Researcher: A loop tyrosine stands out among the helices at this site on our target, chemotaxis protein CheX from a Planctomycetota bacterium.

The target is: MIPHPFFEKFMASETFDVNMLNPFIKCTKDVFEKMARIQVQREGLKLKSDYLMDGRYSGIIGLAGAGSGSAIISLPDSLARTTVANMLYMEPEELSDDDIEDGVGELINMVAGAAKSSFSDTPFSFDISLPMVLKGVPGKYEVAHKAGVPCFEIKFSCFELGETFILEISIKSNN

The starting antibody Fv is: VH: EVQLVESGGGLVKPGGSLKLSCAASGFTFSDYGMSWVRQSPEKRLEWVATIFTYSAYAYYPDSVKGRFTISRDNAKNTLYLQMSSLRSDDTAIYYCTRDKYLENVMEYWGQGTILTVSS VL: DIVVTQSPKFMSTSAGDRVSITCKARQDVRSFLNWYQQKPGQSPKLLIYRADNRHTGVPDRFTGSGSGTDFTLTISSVQSEDVADYFCQQDYKKPFTFGAGTKLELK

In silico complex, binder last:
């Protein structure tokens, strides 16, 4: 079946394309490698169908401007602790809960901030908010993305530590 | 246009105290990690202190831990190094450094300020 | 502490020569090894970060290489303005340690 021209035109002009996730994927890998000295790889990608968060810590940052939405990083407890410890050049047991929360907020801030330049010439250009961090029981708390805006869930794996984490991107053009 | 200007160096007797300042301009100060690095008369470079953007905590090598305190005032775009219990081997040029964005490497260095610890 | 050892301590060379400075880390630092240049009377300047990335404005004649424990800074054709002290530094683990330096002179 040949794609209908209407769908191609609609997808190309104002709809967030899955290929626009590539800057976020690249920046996540770069931030973990450069700042936490942890190698991570994208393991999967899907449209998110619920609001459940699969992590002990969720770092949330708002996107505002020509594009608007949110970016969220969700990490299990052990990965959040190890990653933040590496970022601070500390041992994991030296960290308080506040240190981990601040570090998770900085993680999403760095990822979204680094990705921002790839969108500056597009209808999805954005500035970032201050980050907010939620701590909860994995699978037992929700963060609602904006209704009617697709939310892409990107799963990453860290083979060195045997852990995975989730990056969620939901963004639309406000034209 | 990044500028880092250290001040506050001088001559101090052993056991004394001194506070260094680093005035920063040409960039969004609060977005960057900052460090102090010193250079001895023998030209040896030694990292002295680091303060990150997202933590109230600062980090030091054992040689200065407990004697030196790094701090920052983001409203004034100023980095500080409070030094106490000074020893003759603290004699050095003290450089203020700014990290490269999303790297821990010291991208920009100030001109330095001289501390001499002598009787 | 991760000691980093530079060699040679001193190098006297002619303009246009290729020179190499080595930096050996006592432990694996992966690629977290940086190079700085300090010209006479100046503060240090970043040359190379993360083993092989040339900092903005650094001439192509400067090349960093290596990983793990063995690193090299190569100057493919030495110029008169390259007379300086050169320092390697690891930032893989705290404390961040510098090599003792290499002084490059022209004959």
């Amino acid at each position: 079946m040949i794609p209908h021209p209407f769908f191609e035109k609609f997808m190309a002009s104002e709809t967030f394309d899955v290929n626009m996730l590539n800057p976020f994927i690249k920046c996540t890998k770069d931030v973990f490698e450069k700042m936490a000295r942890i190698q991570v790889q994208r393991e999967g990608l899907k449209l998110k169908s619920d609001y459940l968060m699969d992590g002990r810590y969720s770092g949330i940052i708002g996107l505002a401007g020509a594009g608007s939405g949110s970016a969220i990083i969700s990490l299990p407890d052990s990965l959040a602790r190890t990653t933040v410890a590496n970022m601070l050049y500390m041992e994991p047991e030296e960290l308080s809960d506040d240190d981990i929360e601040d570090g998770v907020g900085e993680l999403i801030n760095m990822v979204a901030g680094a990705a921002k330049s790839s969108f500056s010439d597009t209808p999805f250009s954005f500035d970032i908010s201050l980050p907010m961090v939620l701590k909860g029981v994995p699978g037992k708390y929700e963060v609602a993305h904006k209704a009617g805006v697709p939310c892409f869930e990107i799963k990453f794996s860290c083979f060195e530590l045997g852990e995975t984490f989730i990056l969620e991107i939901s963004i639309k053009s406000n034209n | 246009e990044v500028q880092l200007v250290e001040s506050g160096g001088g001559l101090v007797k052993p056991g004394g105290s001194l506070k260094l300042s680093c005035a920063a301009s040409g960039f969004t100060f609060s977005d960057y990690g900052m460090s102090w690095v010193r250079q001895s008369p023998e030209k040896r470079l030694e990292w002295v202190a680091t303060i990150f953007t997202y933590s109230a905590y600062a980090y030091y090598p054992d040689s200065v831990k407990g004697r030196f305190t790094i701090s920052r005032d983001n409203a004034k775009n100023t980095l500080y190094l409070q030094m106490s219990s000074l020893r003759s081997d603290d004699t050095a040029i003290y450089y203020c450094t700014r990290d490269k964005y999303l790297e821990n490497v010291m991208e920009y260095w100030g001109q330095g300020t001289i501390l001499t610890v002598s009787s | 502490d991760i000691v980093v050892t530079q060699s040679p301590k001193f190098m006297s060379t002619s303009a246009g020569d290729r020179v190499s400075i080595t930096c050996k880390a006592r432990q694996d630092v992966r690629s977290f090894l940086n190079w700085y240049q300090q010209k006479p009377g100046q503060s240090p300047k970043l040359l190379i970060y993360r083993a092989d990335n040339r900092h903005t404005g650094v001439p192509d004649r400067f090349t960093g290489s290596g990983s793990g424990t063995d690193f090299t800074l190569t100057i493919s054709s030495v110029q008169s303005e390259d007379v300086a002290d050169y320092f390697c530094q690891q930032d893989y683990k705290k404390p961040f340690t510098f090599g003792a330096g290499t002084k490059l002179e022209l004959k």

Modeller: That is Y89, which both antibody chains touch. Every structure and change in binding here is predicted, not measured. H: and L: mark the heavy and light chains, numbered sequentially; unprefixed residues are the target's.

Researcher: What does H:Y59L/L:D91N/L:Y92K/L:F96Y do to the strength of the complex?

Modeller: Weakens it greatly, in the prediction. Originally, the backbones of L:D91 and L:Y92 hydrogen-bond to Y89 and R37 respectively, and L:F96 rests against Y89. Lysine beside R37 could be repelled, but the mutant has no reliable placement to confirm that.

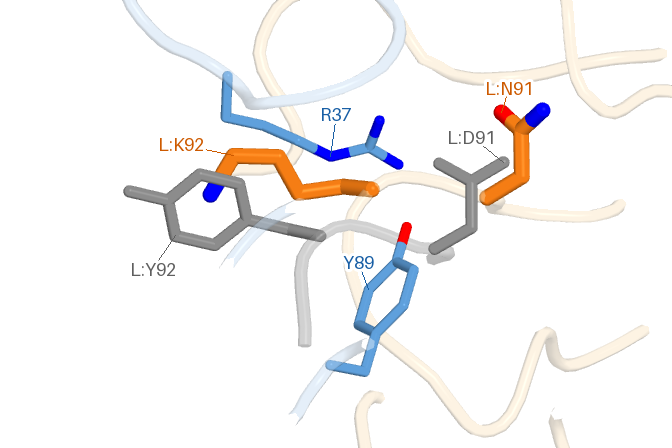
L:Y92K and L:D91N near R37 and Y89, with old side chains gray, new ones orange and target residues blue. Each close-up shows one of several predicted models, with close polar atoms joined by dashes; the text goes by what most predictions agree on, which may be fewer bonds.

Researcher: Is H:Y59L alone harmful or helpful?

Modeller: Helpful, as modelled. The tyrosine has no lasting contact, whereas leucine lies against Y89, plausibly burying part of its ring. This becomes the baseline, and implicates the light-chain mutations in the previous loss.

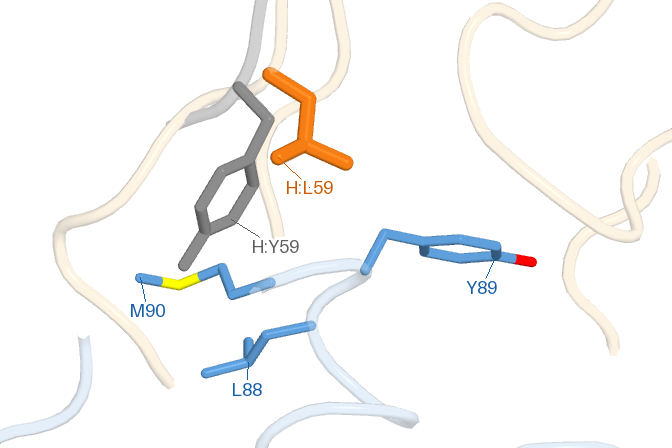
H:Y59L beside L88, Y89 and M90.

Researcher: Would you keep H:Y57L/H:L59Y/H:L102G/L:F96L or drop it?

Modeller: Keep it as the baseline; predicted binding improves. H:L57 gives up M90 and a hydrogen bond to D99, and sits against L88, D99 and D102. The restored H:Y59 now reaches L88 and Y89, H:G102 only grazes M110, and L:L96 retains Y89. H:F52 also shifts from Y89 toward M35, M87 and E106. Smaller side chains may let the loops settle differently, but no single mutation earns the credit.

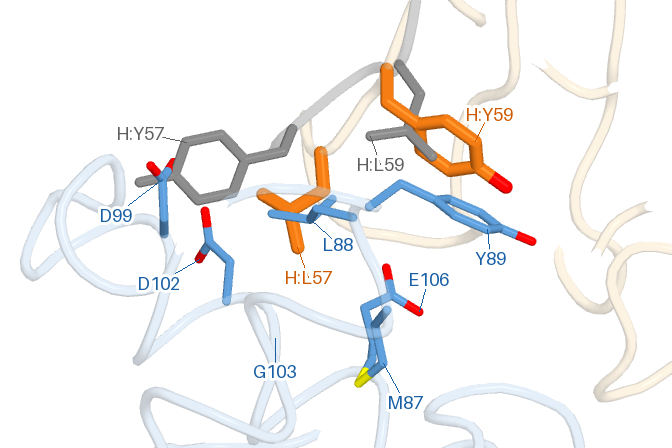
H:Y57L and H:L59Y near L88, Y89, D99 and D102, with the old binder overlaid on the new pose.

Researcher: Would I regret ordering H:S55G/H:G102K/L:R50L/L:L96F?

Modeller: Probably; computed binding gets far worse. Glycine removes the H:S55 side-chain hydrogen bond to E106, and H:T53 loses its own. H:K102 brings positive charge near K34, L:L50 leaves K34, and L:F96 still meets Y89. The lost bonds to the E106 carboxylate are a plausible cause.

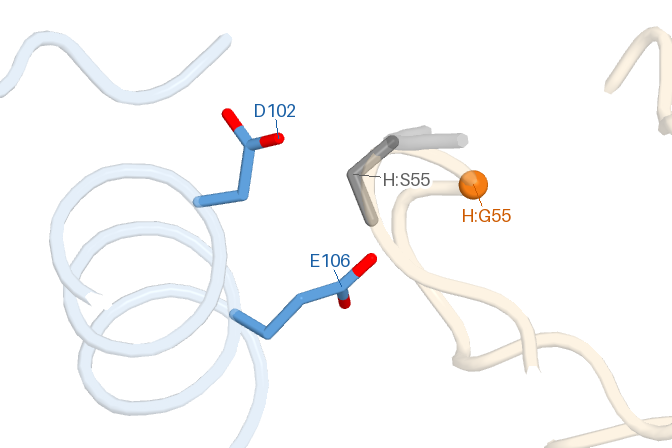
H:S55G beside D102 and E106.

Researcher: How does H:Y54L/H:Y59R/H:Y101F/L:Y92E affect the complex's strength?

Modeller: It is predicted to weaken it sharply. H:Y54 hydrogen-bonds to the target backbone and spreads across G105, E106, L130 and P131; leucine keeps only its E106 and P131 contacts. H:F101 trades G113 for M110. New bonds do not compensate, though H:R59 reaches the M87 backbone and L:E92 forms a salt bridge with R37.

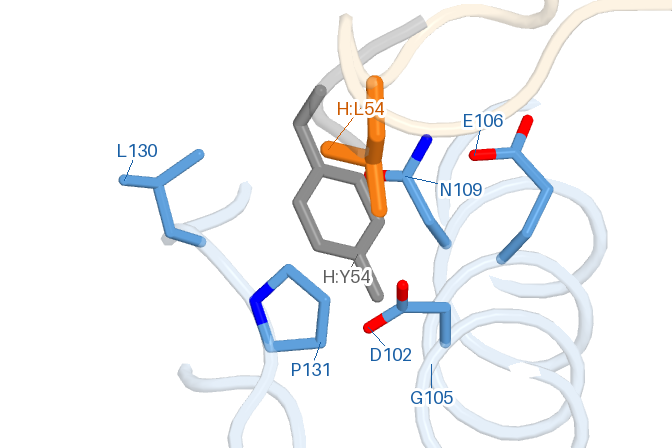
H:Y54L among D102, G105, E106, L130 and P131.

Researcher: Does H:G33L/L:H55N help or harm?

Modeller: It helps predicted binding and becomes the baseline. H:L33 reaches M35 where glycine makes no stable contact, while H:Y101 and H:N104 gain hydrogen bonds to the target backbone, the latter leaving Y89. Neither L:H55 nor L:N55 holds the target, so the nonpolar leucine-methionine pairing is the likelier explanation, though it is not isolated.

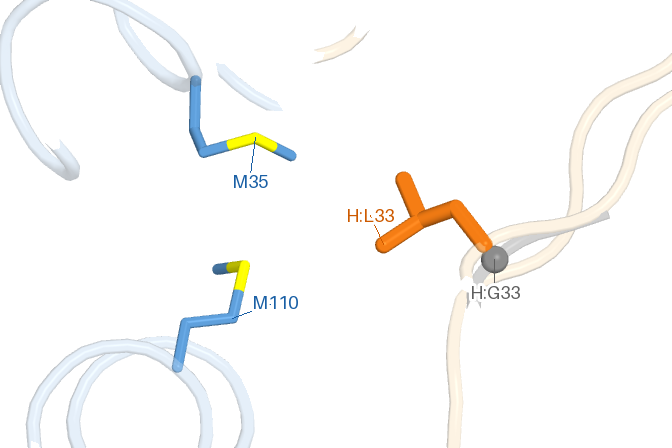
H:G33L near M35 and M110.

Researcher: Keep or drop H:G102S/L:K93A?

Modeller: Either way; modelled binding hardly shifts. Both positions only brush the target before and after, around K34 and Y89 respectively. The baseline stays.

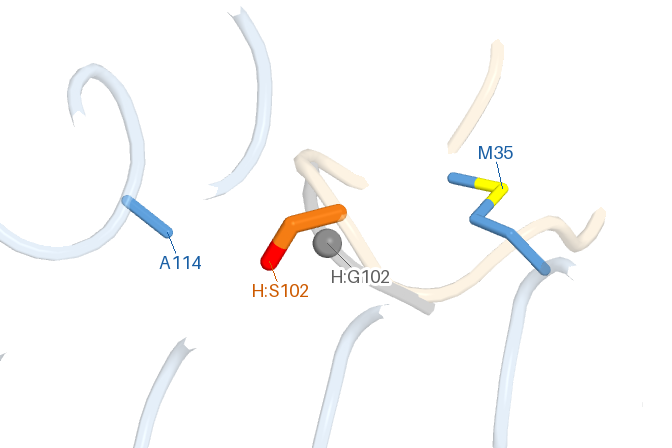
H:G102S near M35 and A114.

Researcher: Is H:F52K/H:A58F something I'd regret ordering?

Modeller: Probably; expected binding is much worse. H:F52 nestles among M35, M87, L88 and E106, while H:A58 skims L88. Burying a charge in that mostly nonpolar patch could be costly, as could the added ring, but the mutant's position is too uncertain to say.

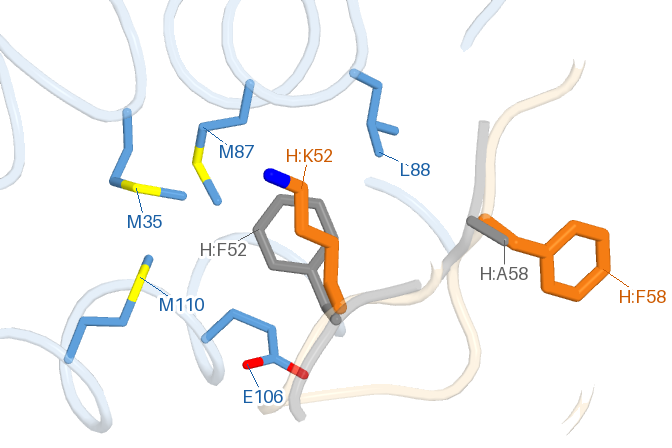
H:F52K and H:A58F overlaid on the earlier pose, near M35, M87, L88 and E106.

Researcher: What does H:F52Y/H:S55L/L:D91A/L:L96I do to the complex?

Modeller: Weakens it greatly, by prediction. H:Y52 gains a hydrogen bond to the M87 backbone but loses L88, and H:L55 loses serine's bonds to E106. Both light-chain positions keep their Y89 contacts, so suspicion falls on the heavy-chain pair.

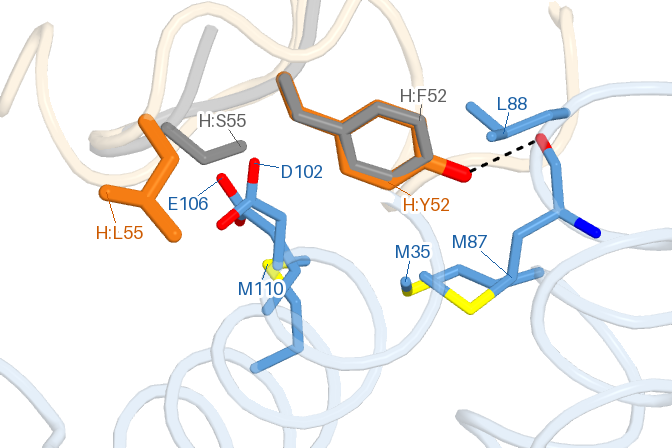
H:F52Y and H:S55L near M87, L88, D102 and E106.

Researcher: Is H:F52E/H:G102W/L:R50Y/L:K94L harmful or helpful?

Modeller: Very harmful, as computed. H:E52 abandons the nonpolar patch and puts negative charge beside E106, while L:L94 loses a hydrogen bond to the Y89 backbone. These costs seem to outweigh H:W102 reaching G113 and A114, and L:Y50 bonding to E33.

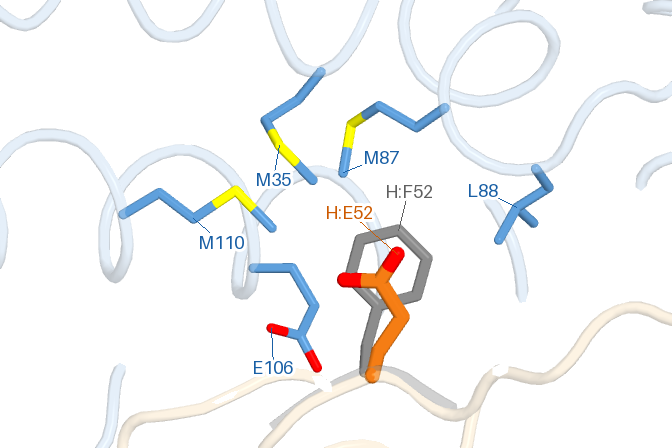
H:F52E among M35, M87, L88 and E106.

Researcher: Would you keep H:Y54L/H:E103P/L:F32W/L:Y92L?

Modeller: Drop it; predicted binding suffers badly. H:L54 again loses tyrosine's bonds to the target backbone. H:P103 exchanges the K34 salt bridge for contact with M35 and Y89. L:W32 stays against R37, but L:L92 scarcely reaches it. Any of these losses could matter.

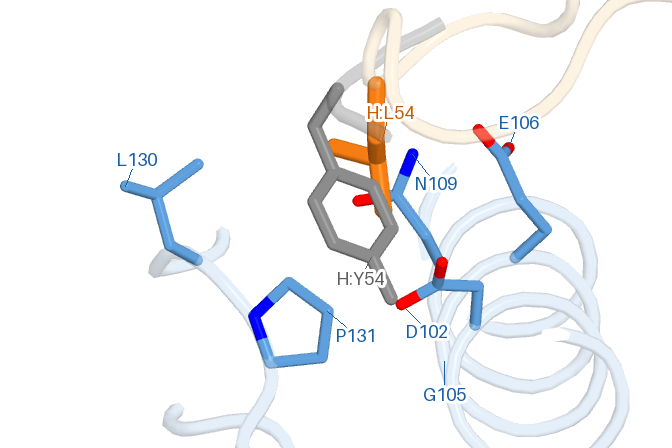
H:Y54L near D102, E106, N109, L130 and P131.

Researcher: Would I regret H:L33P/L:L96F, binding-wise?

Modeller: Probably; modelled binding gets worse. Proline loses leucine's contact with M35, and H:F52 lets go of M35 too, while L:F96 still meets Y89. That suggests covering the methionine matters, though the larger ring at L:96 may contribute.

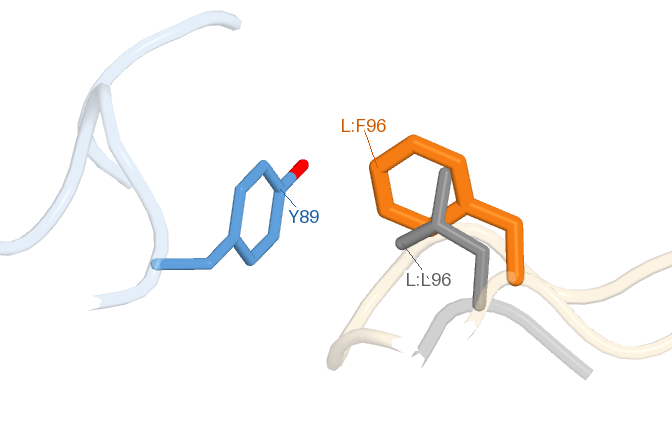
L:L96F beside Y89.

Researcher: What does H:L33F/H:S55G/H:N104Y/L:D91A do to binding strength?

Modeller: Lowers it steeply, in the prediction. H:F33 keeps M35 and adds M110, but H:G55 loses the hydrogen bonds to E106, H:Y104 leaves the K34 backbone for Y89, and L:A91 loses its bond to Y89. Extra aromatic surface apparently cannot replace those polar contacts.

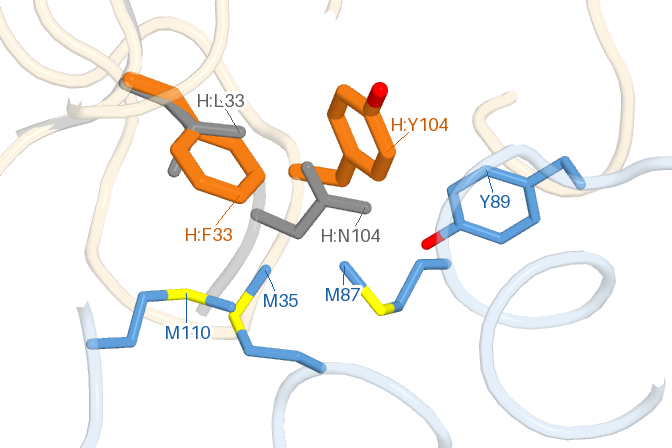
H:N104Y and H:L33F near M35, Y89 and M110, with the old binder overlaid on the new pose.

Researcher: Is L:K93A alone harmful or helpful?

Modeller: Neither, according to the prediction. Lysine and alanine both merely graze Y89, so the long charged side chain seems dispensable. The baseline is unchanged.

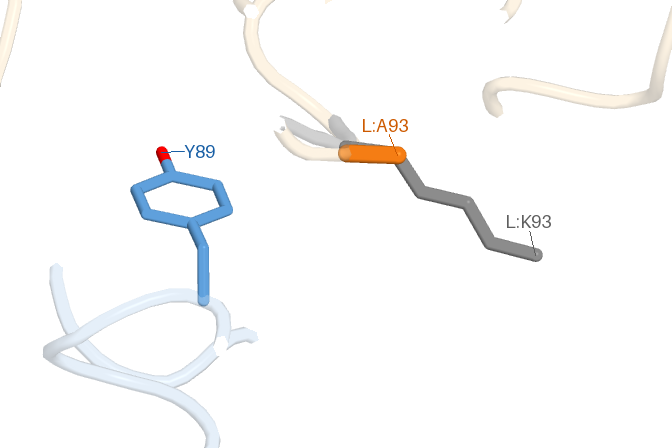
L:K93A beside Y89.

Researcher: Which design comes out best?

Modeller: The one carrying H:G33L/H:Y57L/H:L102G/L:H55N/L:F96L. It is predicted to bind far better than the start, with a confidently modelled interface.

Its sequence is: VH: EVQLVESGGGLVKPGGSLKLSCAASGFTFSDYLMSWVRQSPEKRLEWVATIFTYSALAYYPDSVKGRFTISRDNAKNTLYLQMSSLRSDDTAIYYCTRDKYGENVMEYWGQGTILTVSS VL: DIVVTQSPKFMSTSAGDRVSITCKARQDVRSFLNWYQQKPGQSPKLLIYRADNRNTGVPDRFTGSGSGTDFTLTISSVQSEDVADYFCQQDYKKPLTFGAGTKLELK

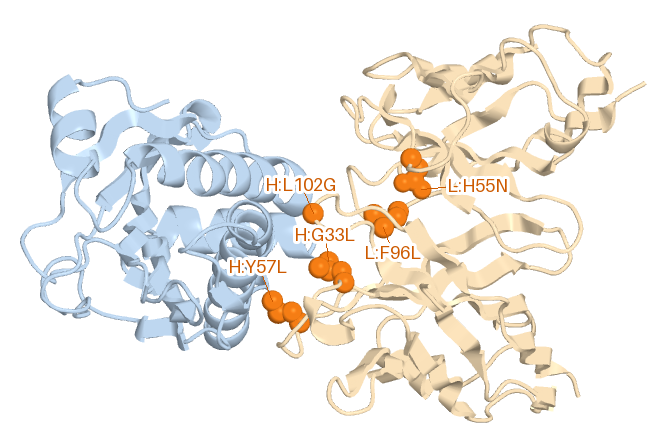
The final complex, with the target pale blue, the binder pale orange and side chains that differ from the start as orange spheres.

Researcher: So what does this target want from a binder?

Modeller: The predictions favor nonpolar side chains over M35, M87 and L88: phenylalanine at H:52, with leucines at H:33 and H:57. Next door, they favor hydrogen bonds to E106 from H:T53 and H:S55, with the H:Y54 ring stretching toward L130 and P131.

Y89 is held by H:Y59, L:K94, L:L96 and the L:D91 backbone. H:E103 and L:R30 supply opposite charges for K34 and E33, and the aromatic L:F32 and L:Y92 lie against R37. Serine at H:102 and alanine at L:93 are tolerated.

Avoid charge at H:52, removing the H:Y54 ring or the H:S55 hydroxyl, and uncovering M35. These warnings are inferred from combined mutations, but each recurs in mutants predicted to bind worse.